Mutating a minibinder against a NifU C-terminal domain protein

The target is the NIF system FeS cluster assembly NifU C-terminal domain-containing protein from Pseudomonadota.

Target sequence: MTAPPDTPTDQDAVRRRLIAAVIEELRPMLQYDSGDIELAEIVGDVVRVRLKGACVGCGLAGQTLGTVRRRLMEVLGAPIRVLPAPLP

Starting minibinder sequence: SKVKRLARKIANILKEGVENGDSIEEVVRKLEKTIKELKKLFKKDPKAQWELLYEIWDNLTTDEEFDLLQKFIDKAFWFDPDEGLFLFRNQ

Predicted starting complex, target first:
Amino acid sequence: MTAPPDTPTDQDAVRRRLIAAVIEELRPMLQYDSGDIELAEIVGDVVRVRLKGACVGCGLAGQTLGTVRRRLMEVLGAPIRVLPAPLP
Amino acid sequence: SKVKRLARKIANILKEGVENGDSIEEVVRKLEKTIKELKKLFKKDPKAQWELLYEIWDNLTTDEEFDLLQKFIDKAFWFDPDEGLFLFRNQ
């Protein structure tokens, strides 16, 4: 019996888990400032995140998205785009 | 399209700003007319702001350029978390 094939779905699942892990890594920093972040969706090279808390709407959203983008690029080794998504 | 042309103008001013060491206030001043045009377009189609950001990103390459973009976003817009949209700050 051969091992399961190495398919794009398996690589997508690994990539999604890495992205989710980065989002979780960043949450304590945002929570210290009464904010938070949550992974919303991944479509191609676009990662959408929900920004929460009082400080996000006060003019730090761009800085927050940039921090997420830089950390994701470091972990993934590839270009990535980060955009906000609306709260549910 | 008009959004793509305006995005290229913004990207070029960000690139120039990195080269010249422009402050974010100087960048915003140089973009006042462009911001005014974008406000008109986005009143009709708020989701066009994503095309704007994608096009700016496609024209930028260095971390310094992206850092200046982040400052521009925070200076020129406020973020509505309920809508998930950037709205232009009153000018």

Every structure and outcome here comes from computing and comparing predicted complexes, and none was measured.

Q: Say we engineer Glu83Arg into a binder loop, where the glutamate only grazes target Pro86. Gain, loss, or no real change in predicted binding?

A: No real change. Arginine also just brushes Pro86, probably too peripherally for the reversed charge to matter. The starting design remains the running best.

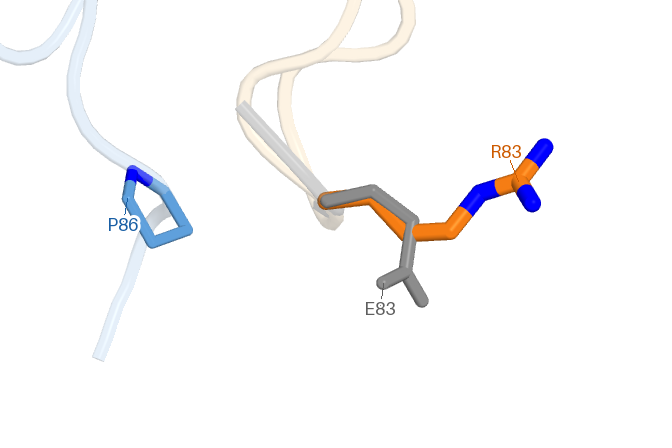
Glu83Arg near target Pro86, with the old side chain gray, the new one orange and the target blue. Only one of the repeated predictions is pictured each time, with dashes for its possible hydrogen bonds; the text counts only contacts that most of the models share.

Q: Asp63, in binder helix 4, forms a salt bridge with target Arg69. Does Asp63Asn confer improved recognition in the model?

A: No, predicted recognition worsens, and the binder cannot be placed reliably. Asparagine is similar in size but neutral, which suggests that the charge pairing matters.

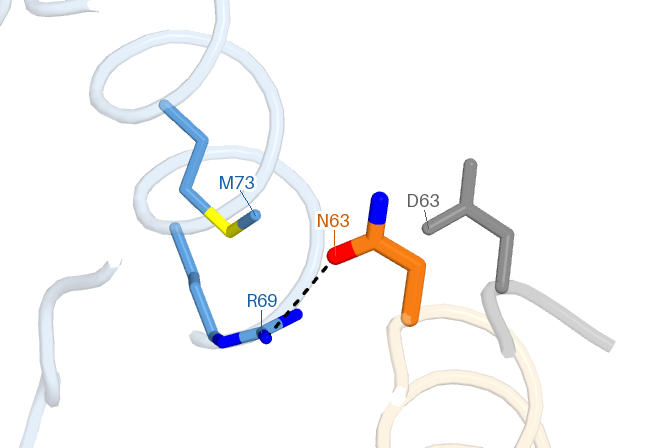
Asp63Asn with target Arg69 and Met73.

Q: Asp74, also in binder helix 4, lies against target Gly59, Leu60 and Gly62 and hydrogen-bonds to the backbone of Ala61, Gly62 and Gln63. Is predicted binding diminished in the Asp74Ser variant?

A: Yes, diminished, and the pose is uncertain. A target helix begins here, and the exposed backbone NH groups at a helix's start suit a carboxylate. Serine, short and neutral, probably cannot cap them as well.

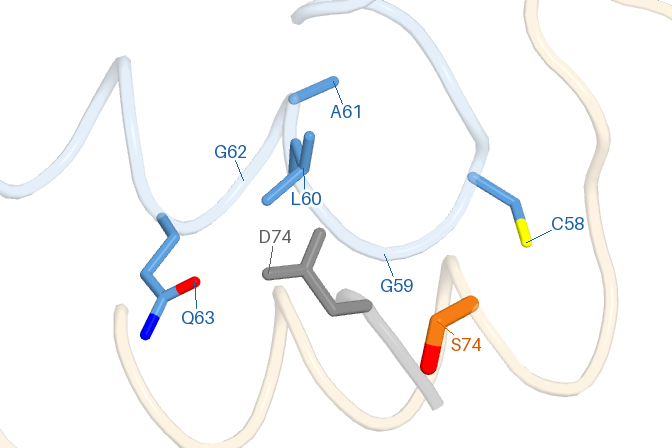
Asp74Ser beside the target stretch from Cys58 to Gln63.

Q: Say we instead replace that helix-capping aspartate through Asp74Met. Is a gain, a loss or no real change in binding expected?

A: A loss, again without a dependable pose. Methionine is longer, but its nonpolar side chain is unlikely to replace the hydrogen bonds to the target backbone.

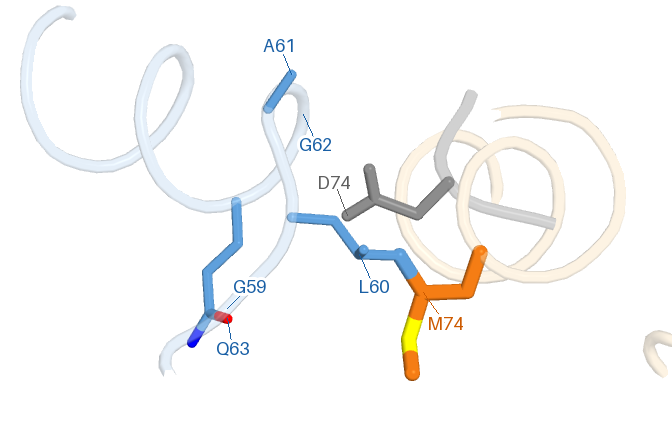
Asp74Met beside target residues Gly59 to Gln63.

Q: Trp50, in binder helix 3, rests on Leu83 and Pro84 of a target strand. Does Trp50Phe confer improved predicted recognition?

A: Yes, modelled recognition improves, and this becomes the running best. Phe50 lies along target Pro84, Ala85 and Pro86. Elsewhere, binder Pro81 gains contact with target Gly53, while binder Phe79 loses target Pro84. The smaller ring may let the binder settle differently against the strand's end.

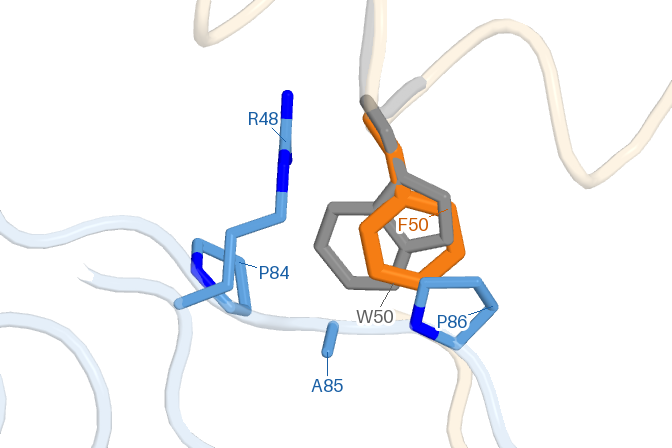
Trp50Phe with target Arg48, Pro84, Ala85 and Pro86, the old binder laid onto the new pose.

Q: Lys47, in binder helix 3, skims target Pro86 and Leu87. Is modelled binding diminished in the Lys47Ile variant?

A: No, it is about the same, and the mutation is not kept. Ile47 lightly touches Pro86, and binder Trp78 gains a hydrogen bond to the backbone of target Gly57 without evident benefit. Position 47 seems to sit at a tolerant edge.

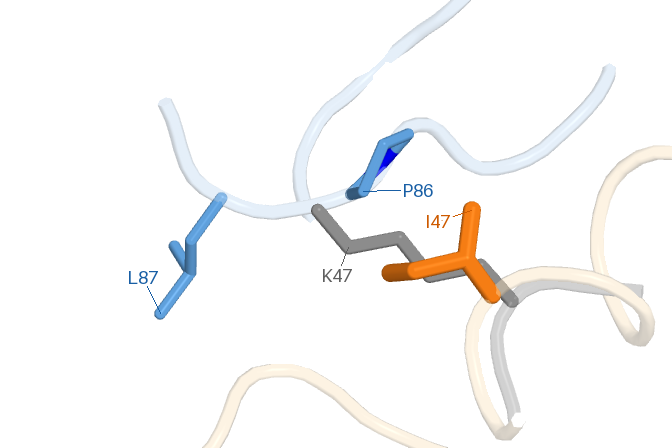
Lys47Ile with target Pro86 and Leu87.

Q: Say we engineer Pro81Thr into the binder loop where proline meets target Lys52 and Gly53. Gain, loss, or no real change in predicted binding?

A: A large loss, with no trustworthy pose to inspect. Threonine branches close to the backbone and may fit poorly against the target here, or distort the loop.

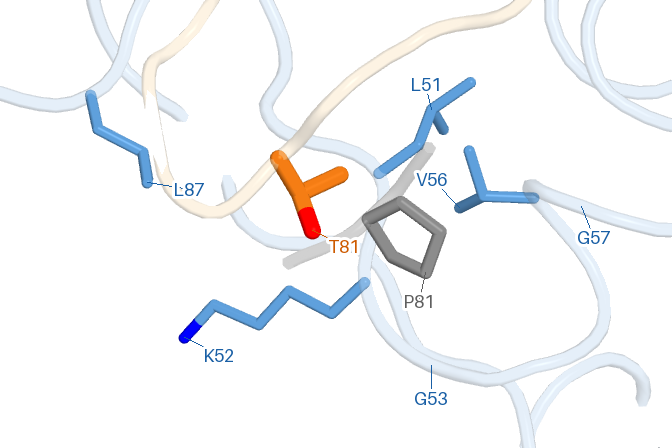
Pro81Thr among target residues including Leu51, Lys52 and Gly53.

Q: Binder Asp63 pairs with target Arg69, while Phe66, a helical turn away, leans on the same arginine. Does Asp63Ser/Phe66Leu improve predicted recognition?

A: No, it worsens sharply, and the binder's placement becomes doubtful. Removing both a charge and an aromatic face probably leaves Arg69 poorly held, though this round cannot divide the blame.

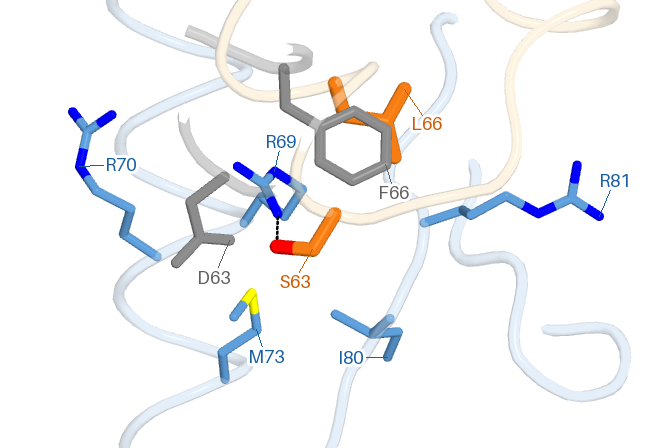
Asp63Ser/Phe66Leu with target Arg69, Arg70, Met73, Ile80 and Arg81.

Q: Trp57, in binder helix 3, covers target Arg81 and Leu83. Is predicted binding diminished in the Trp57Gln variant?

A: No; it is enhanced, and Trp57Gln joins Trp50Phe in the running best. Gln57 keeps both contacts, makes a backbone hydrogen bond to Arg81 and bonds to the backbone of target Val82. A slender amide probably suits the strand's exposed polar groups better than a bulky indole does.

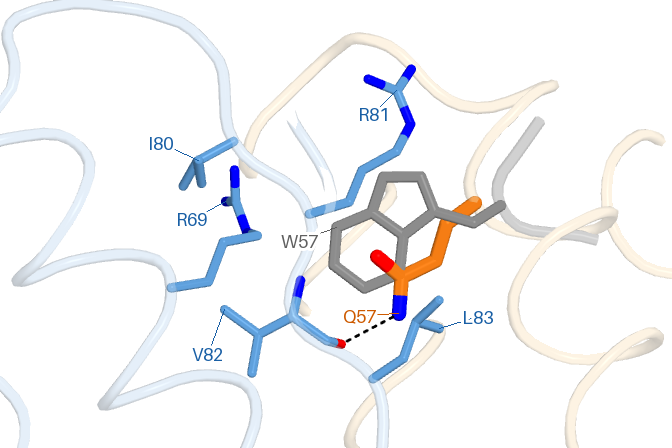
Trp57Gln with target Arg69 and Ile80 to Leu83.

Q: Phe79, in the binder's first strand, contacts target Leu51 and Ala61, and binder Pro81 meets target Lys52 and Gly53. Say we engineer Phe79Trp/Pro81Ser. Gain, loss, or no real change in computed binding?

A: Gain, and both mutations are carried forward. Trp79 keeps the old contacts, reaches target Pro84 and hydrogen-bonds to the Leu51 backbone, while Ser81 rests on Lys52. Target Arg81 also gains a backbone hydrogen bond from binder Leu60 and contact with binder Phe66. Tryptophan's larger ring and NH donor could explain the gain, but neither mutation is tested alone.

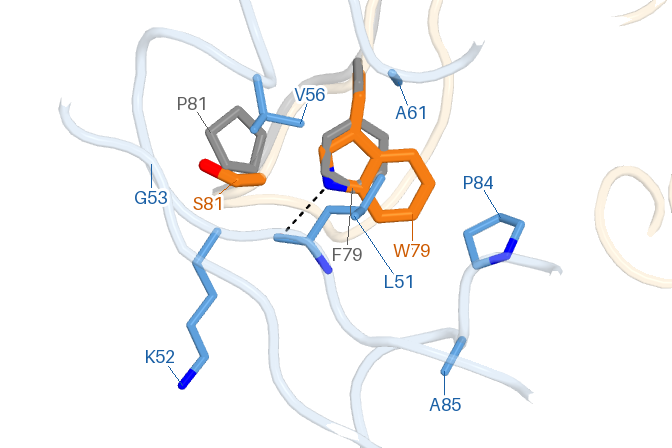
Phe79Trp/Pro81Ser among target residues including Leu51, Lys52, Gly53, Ala61 and Pro84.

Q: Binder Asp74 still hydrogen-bonds to the backbone of target Ala61, Gly62 and Gln63. Does Asp74Asn confer improved recognition in the model?

A: No, predicted recognition is far worse. Asn74 stays against target Leu60 and Gly62 and bonds to Gly62 and Gln63, but the bond to Ala61 is gone. With shape nearly unchanged, the cap appears to depend on a negative charge and both carboxylate oxygens.

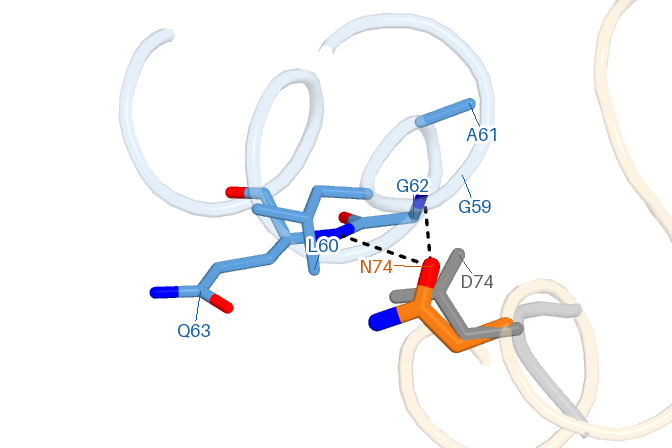
Asp74Asn beside target residues Gly59 to Gln63.

Q: Binder Asp63 now bridges target Arg69 and Arg70, and Phe86, in the binder's second strand, sits against target Ala61 and Pro84. Is predicted binding diminished in the Asp63Thr/Phe86Tyr variant?

A: Yes, greatly diminished, and no reliable pose emerges. Losing the salt bridges would fit the earlier rounds at position 63. A hydroxyl among nonpolar neighbors may also be costly, but the effects cannot be separated.

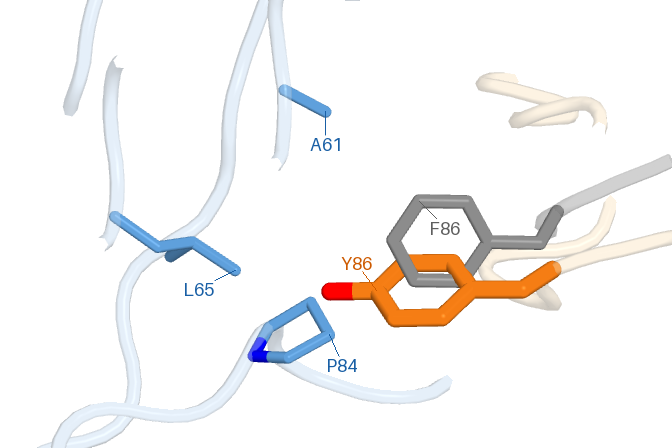
The Phe86Tyr mutation with target Ala61, Leu65 and Pro84.

Q: Say we engineer Lys47Arg into binder helix 3, where the lysine now has no consistent target contact. Gain, loss, or no real change in predicted binding?

A: No real change, so lysine stays. Arg47 reaches target Pro86, but an added contact at this edge apparently contributes little.

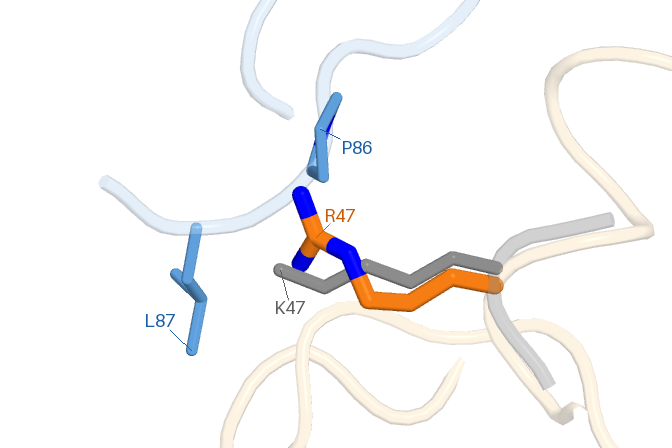
Lys47Arg with target Pro86 and Leu87.

Q: The binder's loop residues Asp82 and Glu83 make only glancing contact with target Leu87. Does Asp82Val/Glu83Ile confer improved predicted recognition?

A: No, it worsens greatly, leaving the pose unresolved. Such faint contacts do not explain the loss. Two branched hydrophobic residues may disturb the loop between the binder's strands.

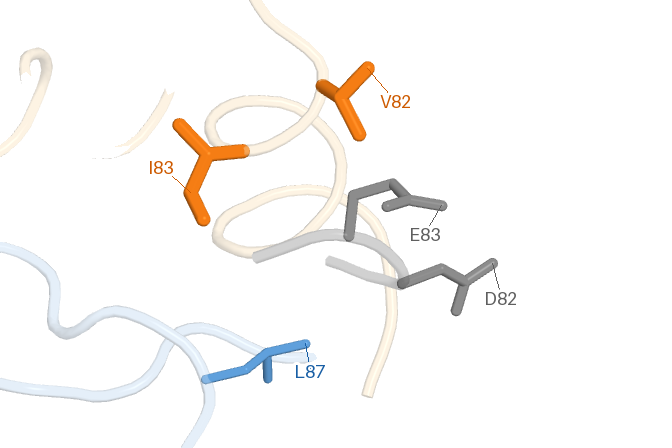
Asp82Val/Glu83Ile near target Leu87, the variant laid onto the earlier design's pose.

Q: Binder Asp74 nestles against target Leu60 and Gly62 while capping their helix. Is modelled binding diminished in the Asp74Leu variant?

A: Yes, severely, and the model finds no convincing placement. Leucine's side chain cannot accept hydrogen bonds. Like serine, methionine and asparagine, it lacks the carboxylate this site seems to require.

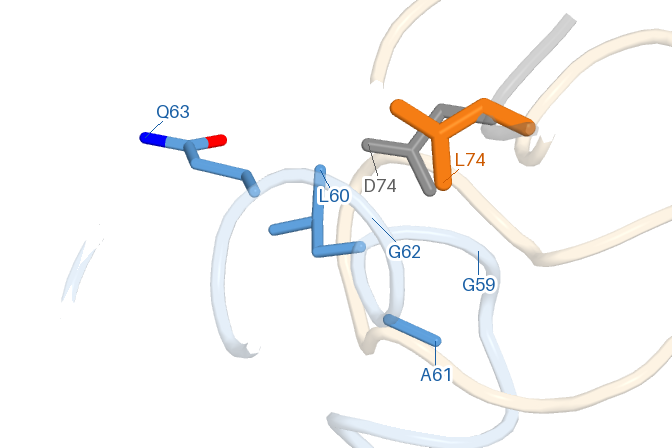
Asp74Leu with target Gly59 to Gln63, the variant laid onto the earlier design's pose.

Q: Say we engineer Ile73Leu into binder helix 4, where isoleucine lies over target Gly62. Is a gain, a loss or no real change in binding expected?

A: No real change, and isoleucine stays. Leu73 also covers Gly62, although binder Asp63 loses its bridge to target Arg70 and binder Phe86 loses target Pro84. Either aliphatic side chain seems able to fill the space over the glycine.

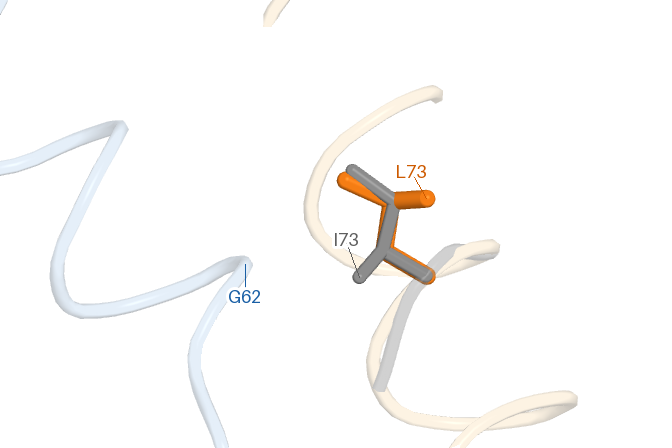
Ile73Leu with target Gly62.

Q: Ser81, in the binder loop, rests on target Lys52. Does Ser81His improve recognition in the model?

A: No, predicted recognition worsens. His81 contacts target Gly53 instead of Lys52. Taken with the threonine result, this suggests little tolerance for added bulk or branching here.

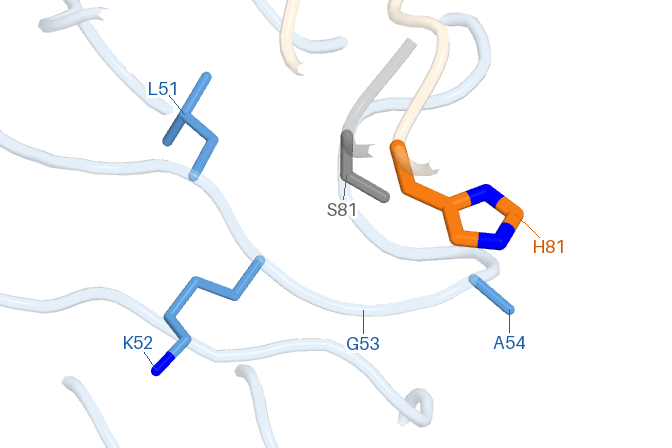
Ser81His with target Leu51, Lys52, Gly53 and Ala54.

Q: Binder Gln57 lies against target Arg81 and Leu83, with hydrogen bonds to Arg81 and Val82. Is predicted binding diminished in the Gln57Tyr variant?

A: Yes, diminished. Tyr57 keeps the packing and the Val82 bond, but the backbone hydrogen bond to Arg81 disappears, as does binder Phe66's contact with that arginine. Like tryptophan, tyrosine may be too bulky for a close fit.

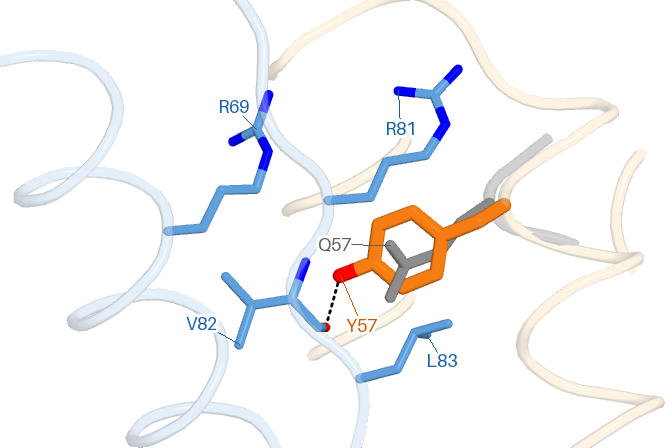
Gln57Tyr with target Arg69, Arg81, Val82 and Leu83.

Q: Say we engineer Gln57Arg, replacing the same glutamine against target Arg81, Val82 and Leu83. Gain, loss, or no real change in predicted binding?

A: A large loss, with the pose too uncertain to read contacts from. A long, positive side chain would plausibly crowd and repel target Arg81.

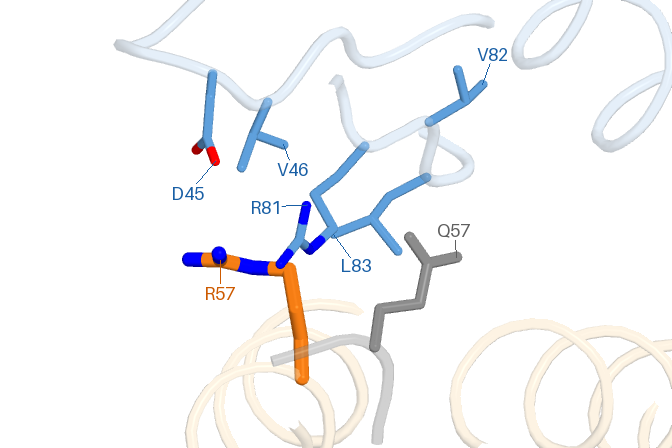
Gln57Arg with target Asp45, Val46 and Arg81 to Leu83.

The best design overall carries Trp50Phe/Trp57Gln/Phe79Trp/Pro81Ser. Its interface is modelled with confidence, and its predicted binding is far better than that of the start.

Final sequence: SKVKRLARKIANILKEGVENGDSIEEVVRKLEKTIKELKKLFKKDPKAQFELLYEIQDNLTTDEEFDLLQKFIDKAFWWDSDEGLFLFRNQ

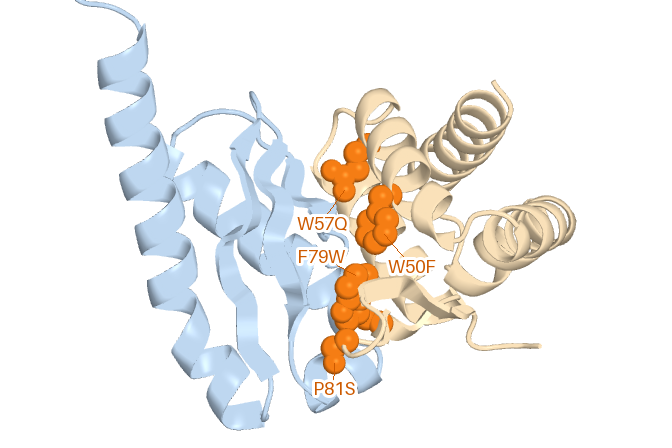
The whole final complex, with the target pale blue, the binder pale orange and the side chains that differ from the start as orange spheres.

The predictions favor a binder that meets this target's helix with acidic side chains. Binder Asp74 caps the helix's start, and binder Asp63 pairs with target Arg69 and Arg70, supported by binder Phe66 and the untested Asp67. Binder position 73 accepts isoleucine or leucine over target Gly62.

Along the target's strands, they favor packing combined with hydrogen bonds to the backbone. That means phenylalanine at binder position 50, a slim, neutral glutamine at 57, and tryptophan at 79 together with a small serine at 81.

They argue against neutral replacements at binder positions 63 and 74, aromatic or positive side chains at 57, threonine or histidine at 81, and a hydrophobic pair at 82 and 83. The single mutations tried at the binder's edge, at 47 and 83, make little predicted difference.